# Mutating a minibinder against the FMN phosphatase YigB

The binder covered a largely helical surface of YigB, an FMN phosphatase of the HAD superfamily from an unclassified Streptomyces. Small nonpolar residues formed the middle of this patch, with histidines and charged side chains around them. All structures and binding effects described here were computed, not measured, and may be mistaken.

Target sequence: MRQTTVRAVFFDVGETLVNEERVLSALADALSVPRHTFYAILGAALAQGGDYHDAVNRLQPGFDLSAHAANIRLTEADLYPDVLACLNALHDQDLFVGIAGNHAVQGPLRAVLAAHCNWLQPPGAAPNKPHRAFFAQFTHAARLPPQHILYVGDRIDNDIHPALDCGMQAAFLRRGPWAHAMPNSAAAHCTFTLNSLTALPGLLC

Starting binder, 71 residues: MRRYDLYKKTKKFLKKMVKKGDLTEDEAILLIEYFFIGDEMSEEERKKAEEILKKHGIPGDPDALNEYLQQ

In silico complex, binder last:
Amino acid sequence: MRQTTVRAVFFDVGETLVNEERVLSALADALSVPRHTFYAILGAALAQGGDYHDAVNRLQPGFDLSAHAANIRLTEADLYPDVLACLNALHDQDLFVGIAGNHAVQGPLRAVLAAHCNWLQPPGAAPNKPHRAFFAQFTHAARLPPQHILYVGDRIDNDIHPALDCGMQAAFLRRGPWAHAMPNSAAAHCTFTLNSLTALPGLLC
Amino acid sequence: MRRYDLYKKTKKFLKKMVKKGDLTEDEAILLIEYFFIGDEMSEEERKKAEEILKKHGIPGDPDALNEYLQQ
């Protein structure tokens, strides 16, 4: 049993709430490479400490990634299937629900998420993870000390360790590329390790 | 009423209007944004959404919208 009650839950966006497969598949198509080829190159870049800019640059130097990304619109259909039910269940338990990540949520998806949370990170509000100021938003928004806040993310070094270093609790969600690339031992101090969001409301009841 | 309950009812209502041809899909999306992130919209987008609401007699205030959707 945890020693400190969770009273607020904050969620990362990418690969925690948003299934990025459609967006990444569209990028592969725009690069004119088979999707499985793009995913393999992306995985290799991530394993070497890079990102999708590195993968794109390897496949097609000079590709205008900014122009491509500017035309991407995320919608409710891009959420993992367990997301909205989880957010609703947490609200029904009177938990504070927040959403924040390094990529600003805009457009149709922003409206969906705003309807299902107490606080959605304003665009440009704080430095990106893993900066301490990113996590300081949560104690301010929820009006709670960090020990009552749970951050749910899929990356050990970017989500889990920085949240724990700020005195928060962390849930490691193993469903994205980063989660599958990391050993479970890296999540040793997590309150939860999850394969999906389905179980989370029951664990916090 | 919780915001996500209003969202679900609003979405269902607007999908019916699109199916009947009263709204385009883009107009329905604009109205969802108006109801839930309207304070983040440009003045032009907000005005466009309000004109659509007026045309169809749909209230813009969340409490009034909730009551309207109960019918």

The binder met the target through its N-terminal loop and first two helices. Each design was built on the best design so far and compared with it.

## R2M+Y7F

Binder Arg2 lay against target His91 and formed a salt bridge with Asp92. Binder Tyr7 hydrogen-bonded to target Glu76 and packed against it, Val112, Ala115 and His116. The pair of mutations was predicted to be very harmful, leaving no reliable binding pose. Both removed a polar link to an acidic residue, and either loss could have been responsible.

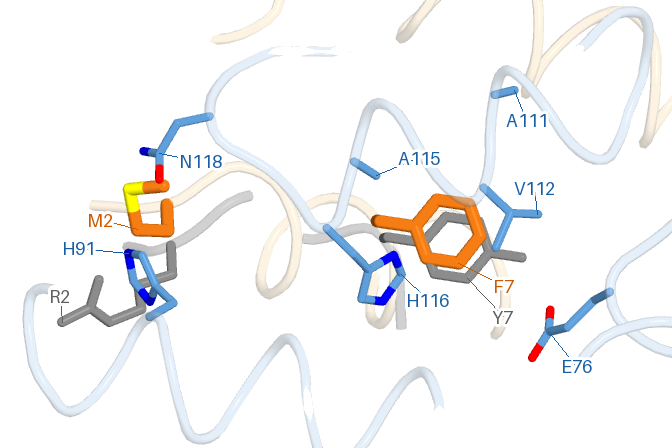
Y7F and R2M near target Glu76, His91 and His116, with old side chains gray, new ones orange and target residues blue. These views use one predicted model apiece and draw its polar contacts as dashes; the text counts only contacts that most of the models share.

## R3S+F36D

Binder Arg3 hydrogen-bonded to the backbone of target Ala114 and touched Ala115, while binder Phe36 covered Ala111 and Ala115. These mutations were also predicted to be severely harmful, and the binder could not be placed with confidence. Burying aspartate against alanines is probably costly, although R3S may have contributed.

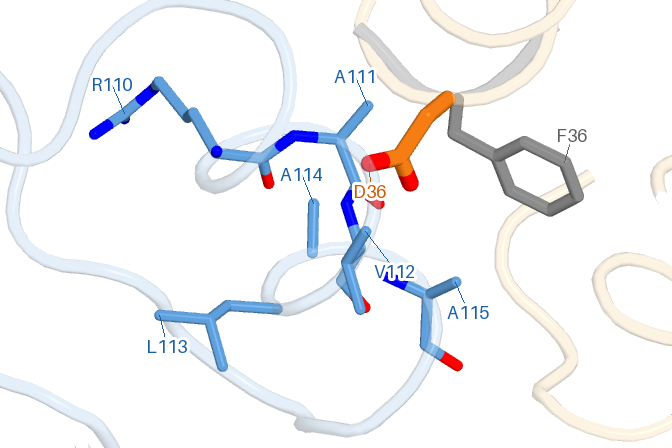
F36D laid onto the earlier pose, beside target Ala111 and Ala115.

## I29E+I37L

In the second helix, binder Ile29 rested on target Pro108, and Ile37 on Arg110 and Ala111. The combination was predicted to be harmful. Both new side chains kept those partners, but binder Tyr4 lost contact with target His91. A charge beside proline or the altered shape of leucine may have fitted less well.

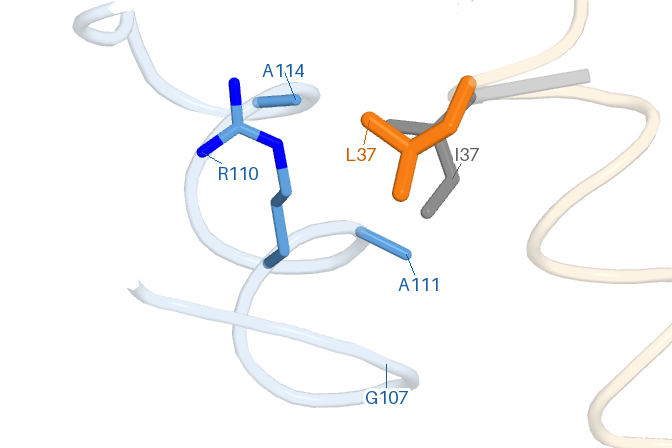
I37L near target Gly107, Arg110, Ala111 and Ala114.

## Y7N

Asparagine replaced binder Tyr7, which had reached from target Glu76 to Val112, Ala115 and His116. This mutation alone was predicted to be highly harmful, and no dependable pose emerged. Asparagine can form hydrogen bonds but was probably too short to reach Glu76 or fill the space left by the ring.

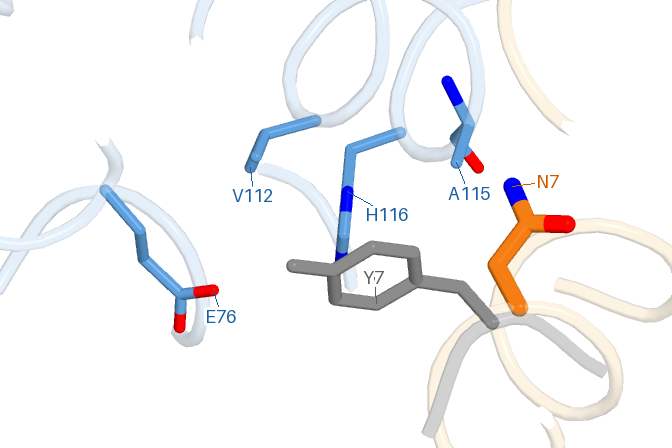
Y7N laid onto the earlier pose, with target Glu76, Val112, Ala115 and His116.

## Y7K

Lysine was next placed at binder position 7, where tyrosine had bonded to target Glu76 and packed beside it. The predicted effect was again very harmful, with the binding mode left uncertain. A possible salt bridge apparently could not replace aromatic packing. Together, the variants suggested that both ring and hydroxyl mattered, although Y7F was never tested alone.

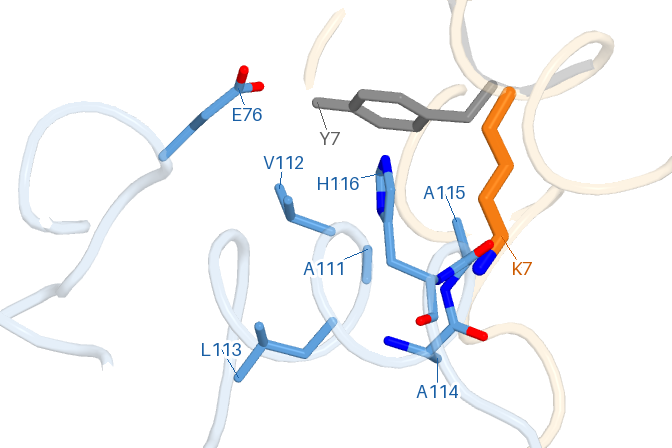
Y7K superimposed on the earlier pose, near target Glu76, Val112 and His116.

## E40D

Binder Glu40 packed against target Arg110 and formed a salt bridge with it. Shortening it to aspartate was predicted to be strongly harmful, and the complex no longer had a credible pose. Since the charge was unchanged, the interaction probably depended on glutamate's longer reach.

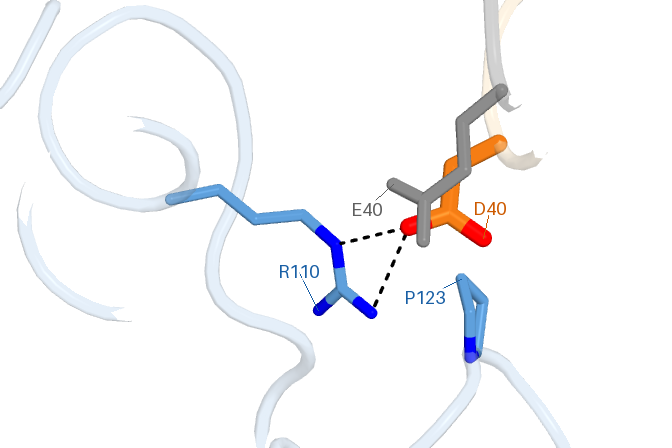
E40D with target Arg110 and Pro123.

## R2M+E33I

Binder Arg2 contacted target His91 and Asp92, and binder Glu33 lay on Gly107. Together, the mutations were predicted to be harmful. Met2 made no lasting contact, Ile33 stayed on Gly107, and binder Tyr4 lost His91. The missing salt bridge was a plausible cause, but an effect of isoleucine could not be excluded.

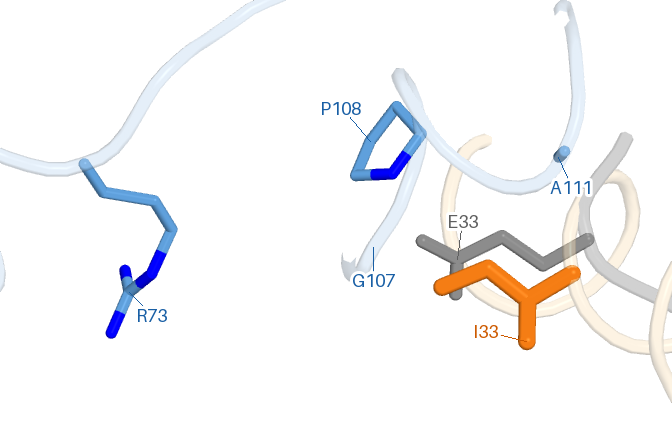
E33I near target Arg73, Gly107, Pro108 and Ala111.

## E33M

Binder Glu33, which touched only target Gly107, was changed to methionine. The mutation was predicted to be helpful, and this became the best design so far. Met33 packed on both Gly107 and Pro108. A flexible, nonpolar side chain probably suited these residues better than a carboxylate, since neither offered a complementary charge.

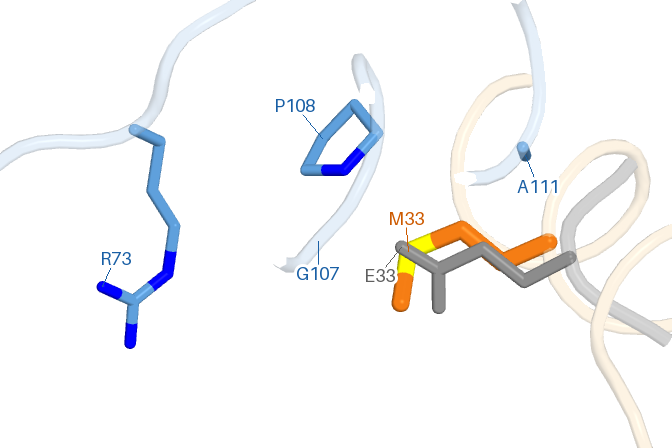
E33M beside target Gly107 and Pro108, with Arg73 and Ala111 also drawn.

## K19E

Binder Lys19, in the first helix, had no persistent contact with the target. Reversing its charge was predicted to be harmless but brought no gain, so it was not retained. Glu19 likewise stayed clear of the interface.

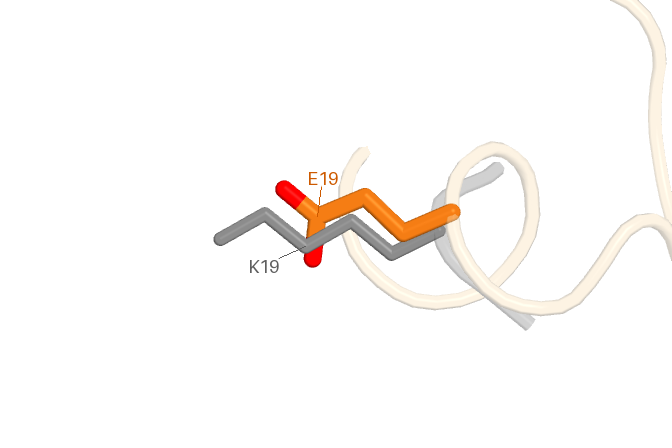
K19E, with no target residue close enough to be drawn.

## R3Y+Y4P

In the best design so far, binder Arg3 touched target Ala115. Binder Tyr4 packed against Asn88, His91 and His116, hydrogen-bonded to Asp92, and shared a backbone hydrogen bond with Ala115. The double mutation was predicted to be harmful. Tyr3 took over the backbone bond, but Pro4 only grazed Asn88, Ala115 and His116. Binder Arg2 gained contact with target Cys117 and lost its salt bridge to Asp92. Proline lacks both an amide hydrogen and a long side chain, which could explain the rearrangement, though its effect was not isolated.

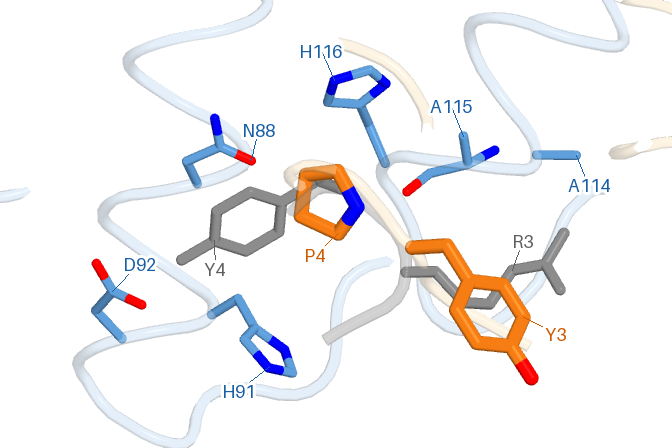
Y4P and R3Y near target Asn88, His91, Asp92, Ala115 and His116.

## T10A+I32M

Binder Thr10 had no steady partner on the target, and Ile32 only brushed Ala111. These mutations were predicted to be helpful and joined E33M in the best design so far. Ala10 remained off the interface and Met32 still only brushed Ala111, so the contacts did not explain the gain. Both residues favor helices more than those they replaced, which may have steadied the binder.

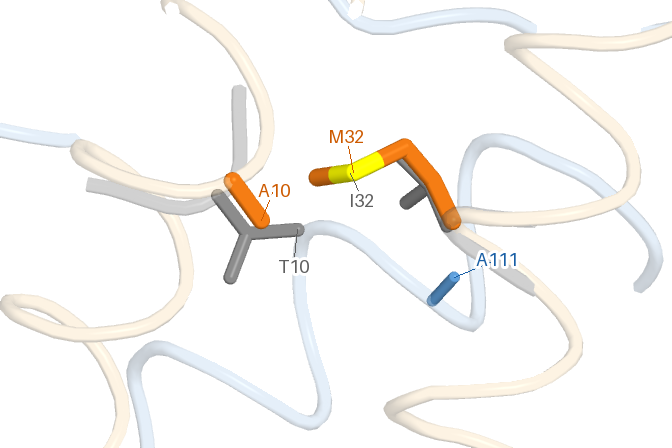
I32M and T10A, with target Ala111.

## Y4R

Arginine replaced binder Tyr4, which contacted target Asn88, His91, Asp92, Ala115 and His116. The change was predicted to be harmless, with no clear benefit, and tyrosine was kept. Arg4 preserved the packing and the backbone bond while forming a salt bridge with Asp92. The site apparently accepted either large side chain able to donate a hydrogen bond.

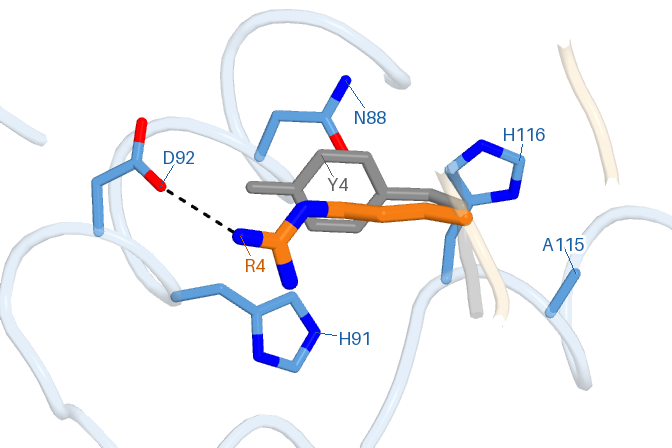
Y4R among target Asn88, His91, Asp92, Ala115 and His116.

## D63E

Binder Asp63, in the fourth helix, did not engage the target. Lengthening it to glutamate was predicted to make little difference and was not carried forward. Glu63 also found no partner, consistent with a position away from the interface.

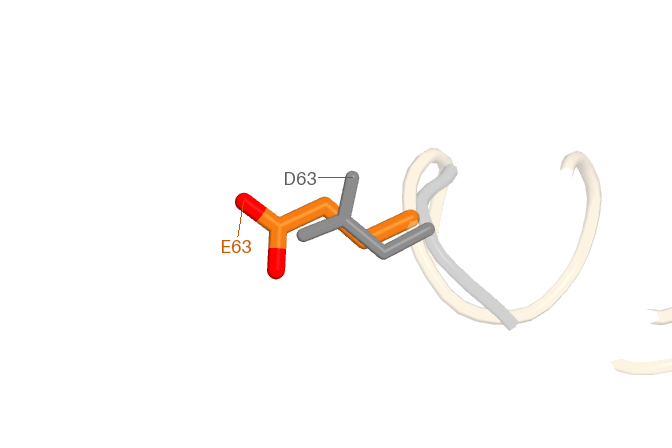
D63E, with no target residue within drawing range.

## R3S+M33V

Binder Arg3 touched target Ala115 and bonded to the Ala114 backbone, while Met33 covered Gly107 and Pro108. This pair was predicted to be very harmful. Ser3 lost the hydrogen bond and hardly reached Ala115, and Val33 retained only Pro108. Both shorter side chains gave up contacts, so neither could be singled out.

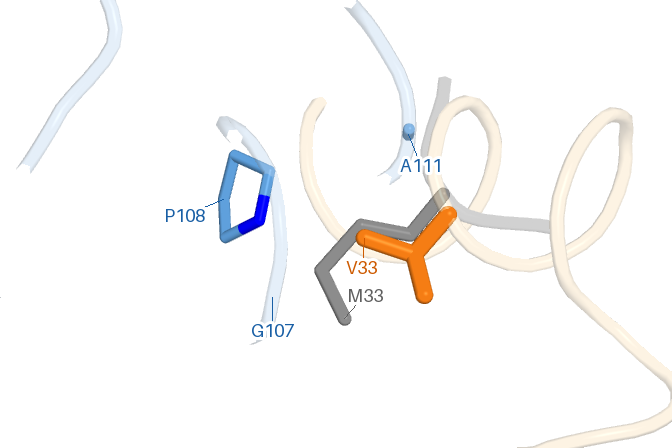
M33V near target Gly107, Pro108 and Ala111.

## F36Y+E40A

Binder Phe36 sat on target Ala111 and Ala115, and Glu40 paired with Arg110. The prediction for these mutations was strongly harmful, with no trustworthy pose. Given the E40D result, losing glutamate may have been sufficient, so tolerance for tyrosine at position 36 remained unknown.

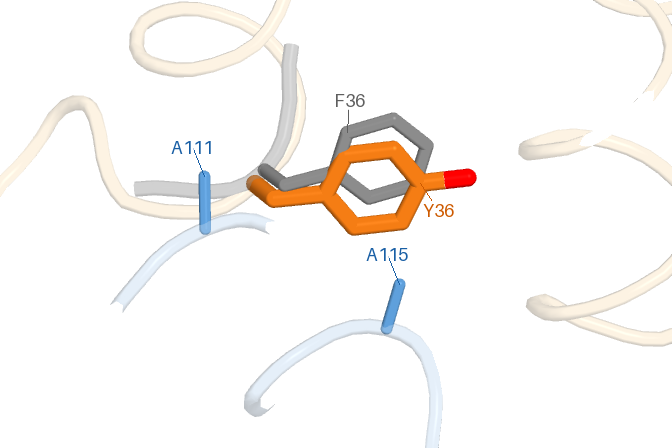
F36Y beside target Ala111 and Ala115.

## What the predictions favor

The best design overall carried T10A+I32M+E33M. It was predicted to improve on the starting binder, and its interface was modelled with confidence.

Final binder: MRRYDLYKKAKKFLKKMVKKGDLTEDEAILLMMYFFIGDEMSEEERKKAEEILKKHGIPGDPDALNEYLQQ

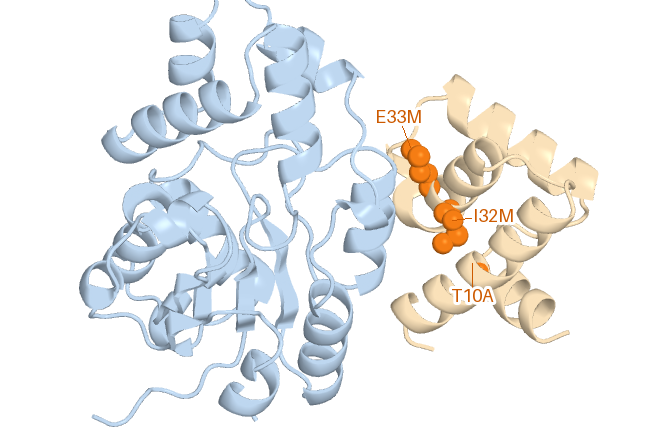
The final complex, with the target pale blue, the binder pale orange and the mutated side chains as orange spheres.

The predictions favored nonpolar cover for the middle of the target patch: binder Ile29 on Pro108, Met33 on Gly107 and Pro108, Phe36 on Ala111 and Ala115, and Ile37 on Arg110 and Ala111. Ala10 and Met32 helped as a pair without adding contacts.

Around this center, they favored long side chains with polar tips. Single mutations most clearly supported binder Tyr7 at target Glu76 and Glu40 at Arg110. Position 4 accepted tyrosine or arginine facing Asp92. Binder Arg2 paired with Asp92, Arg3 bonded to the Ala114 backbone, and Lys11, which was never mutated, paired with Glu76.

The clearest changes to avoid were replacing Tyr7 and shortening Glu40. Removing Arg2 or Arg3, or introducing proline at position 4, acidic residues at 29 or 36, or β-branched residues at 33, was also disfavored, though only in combination with other mutations.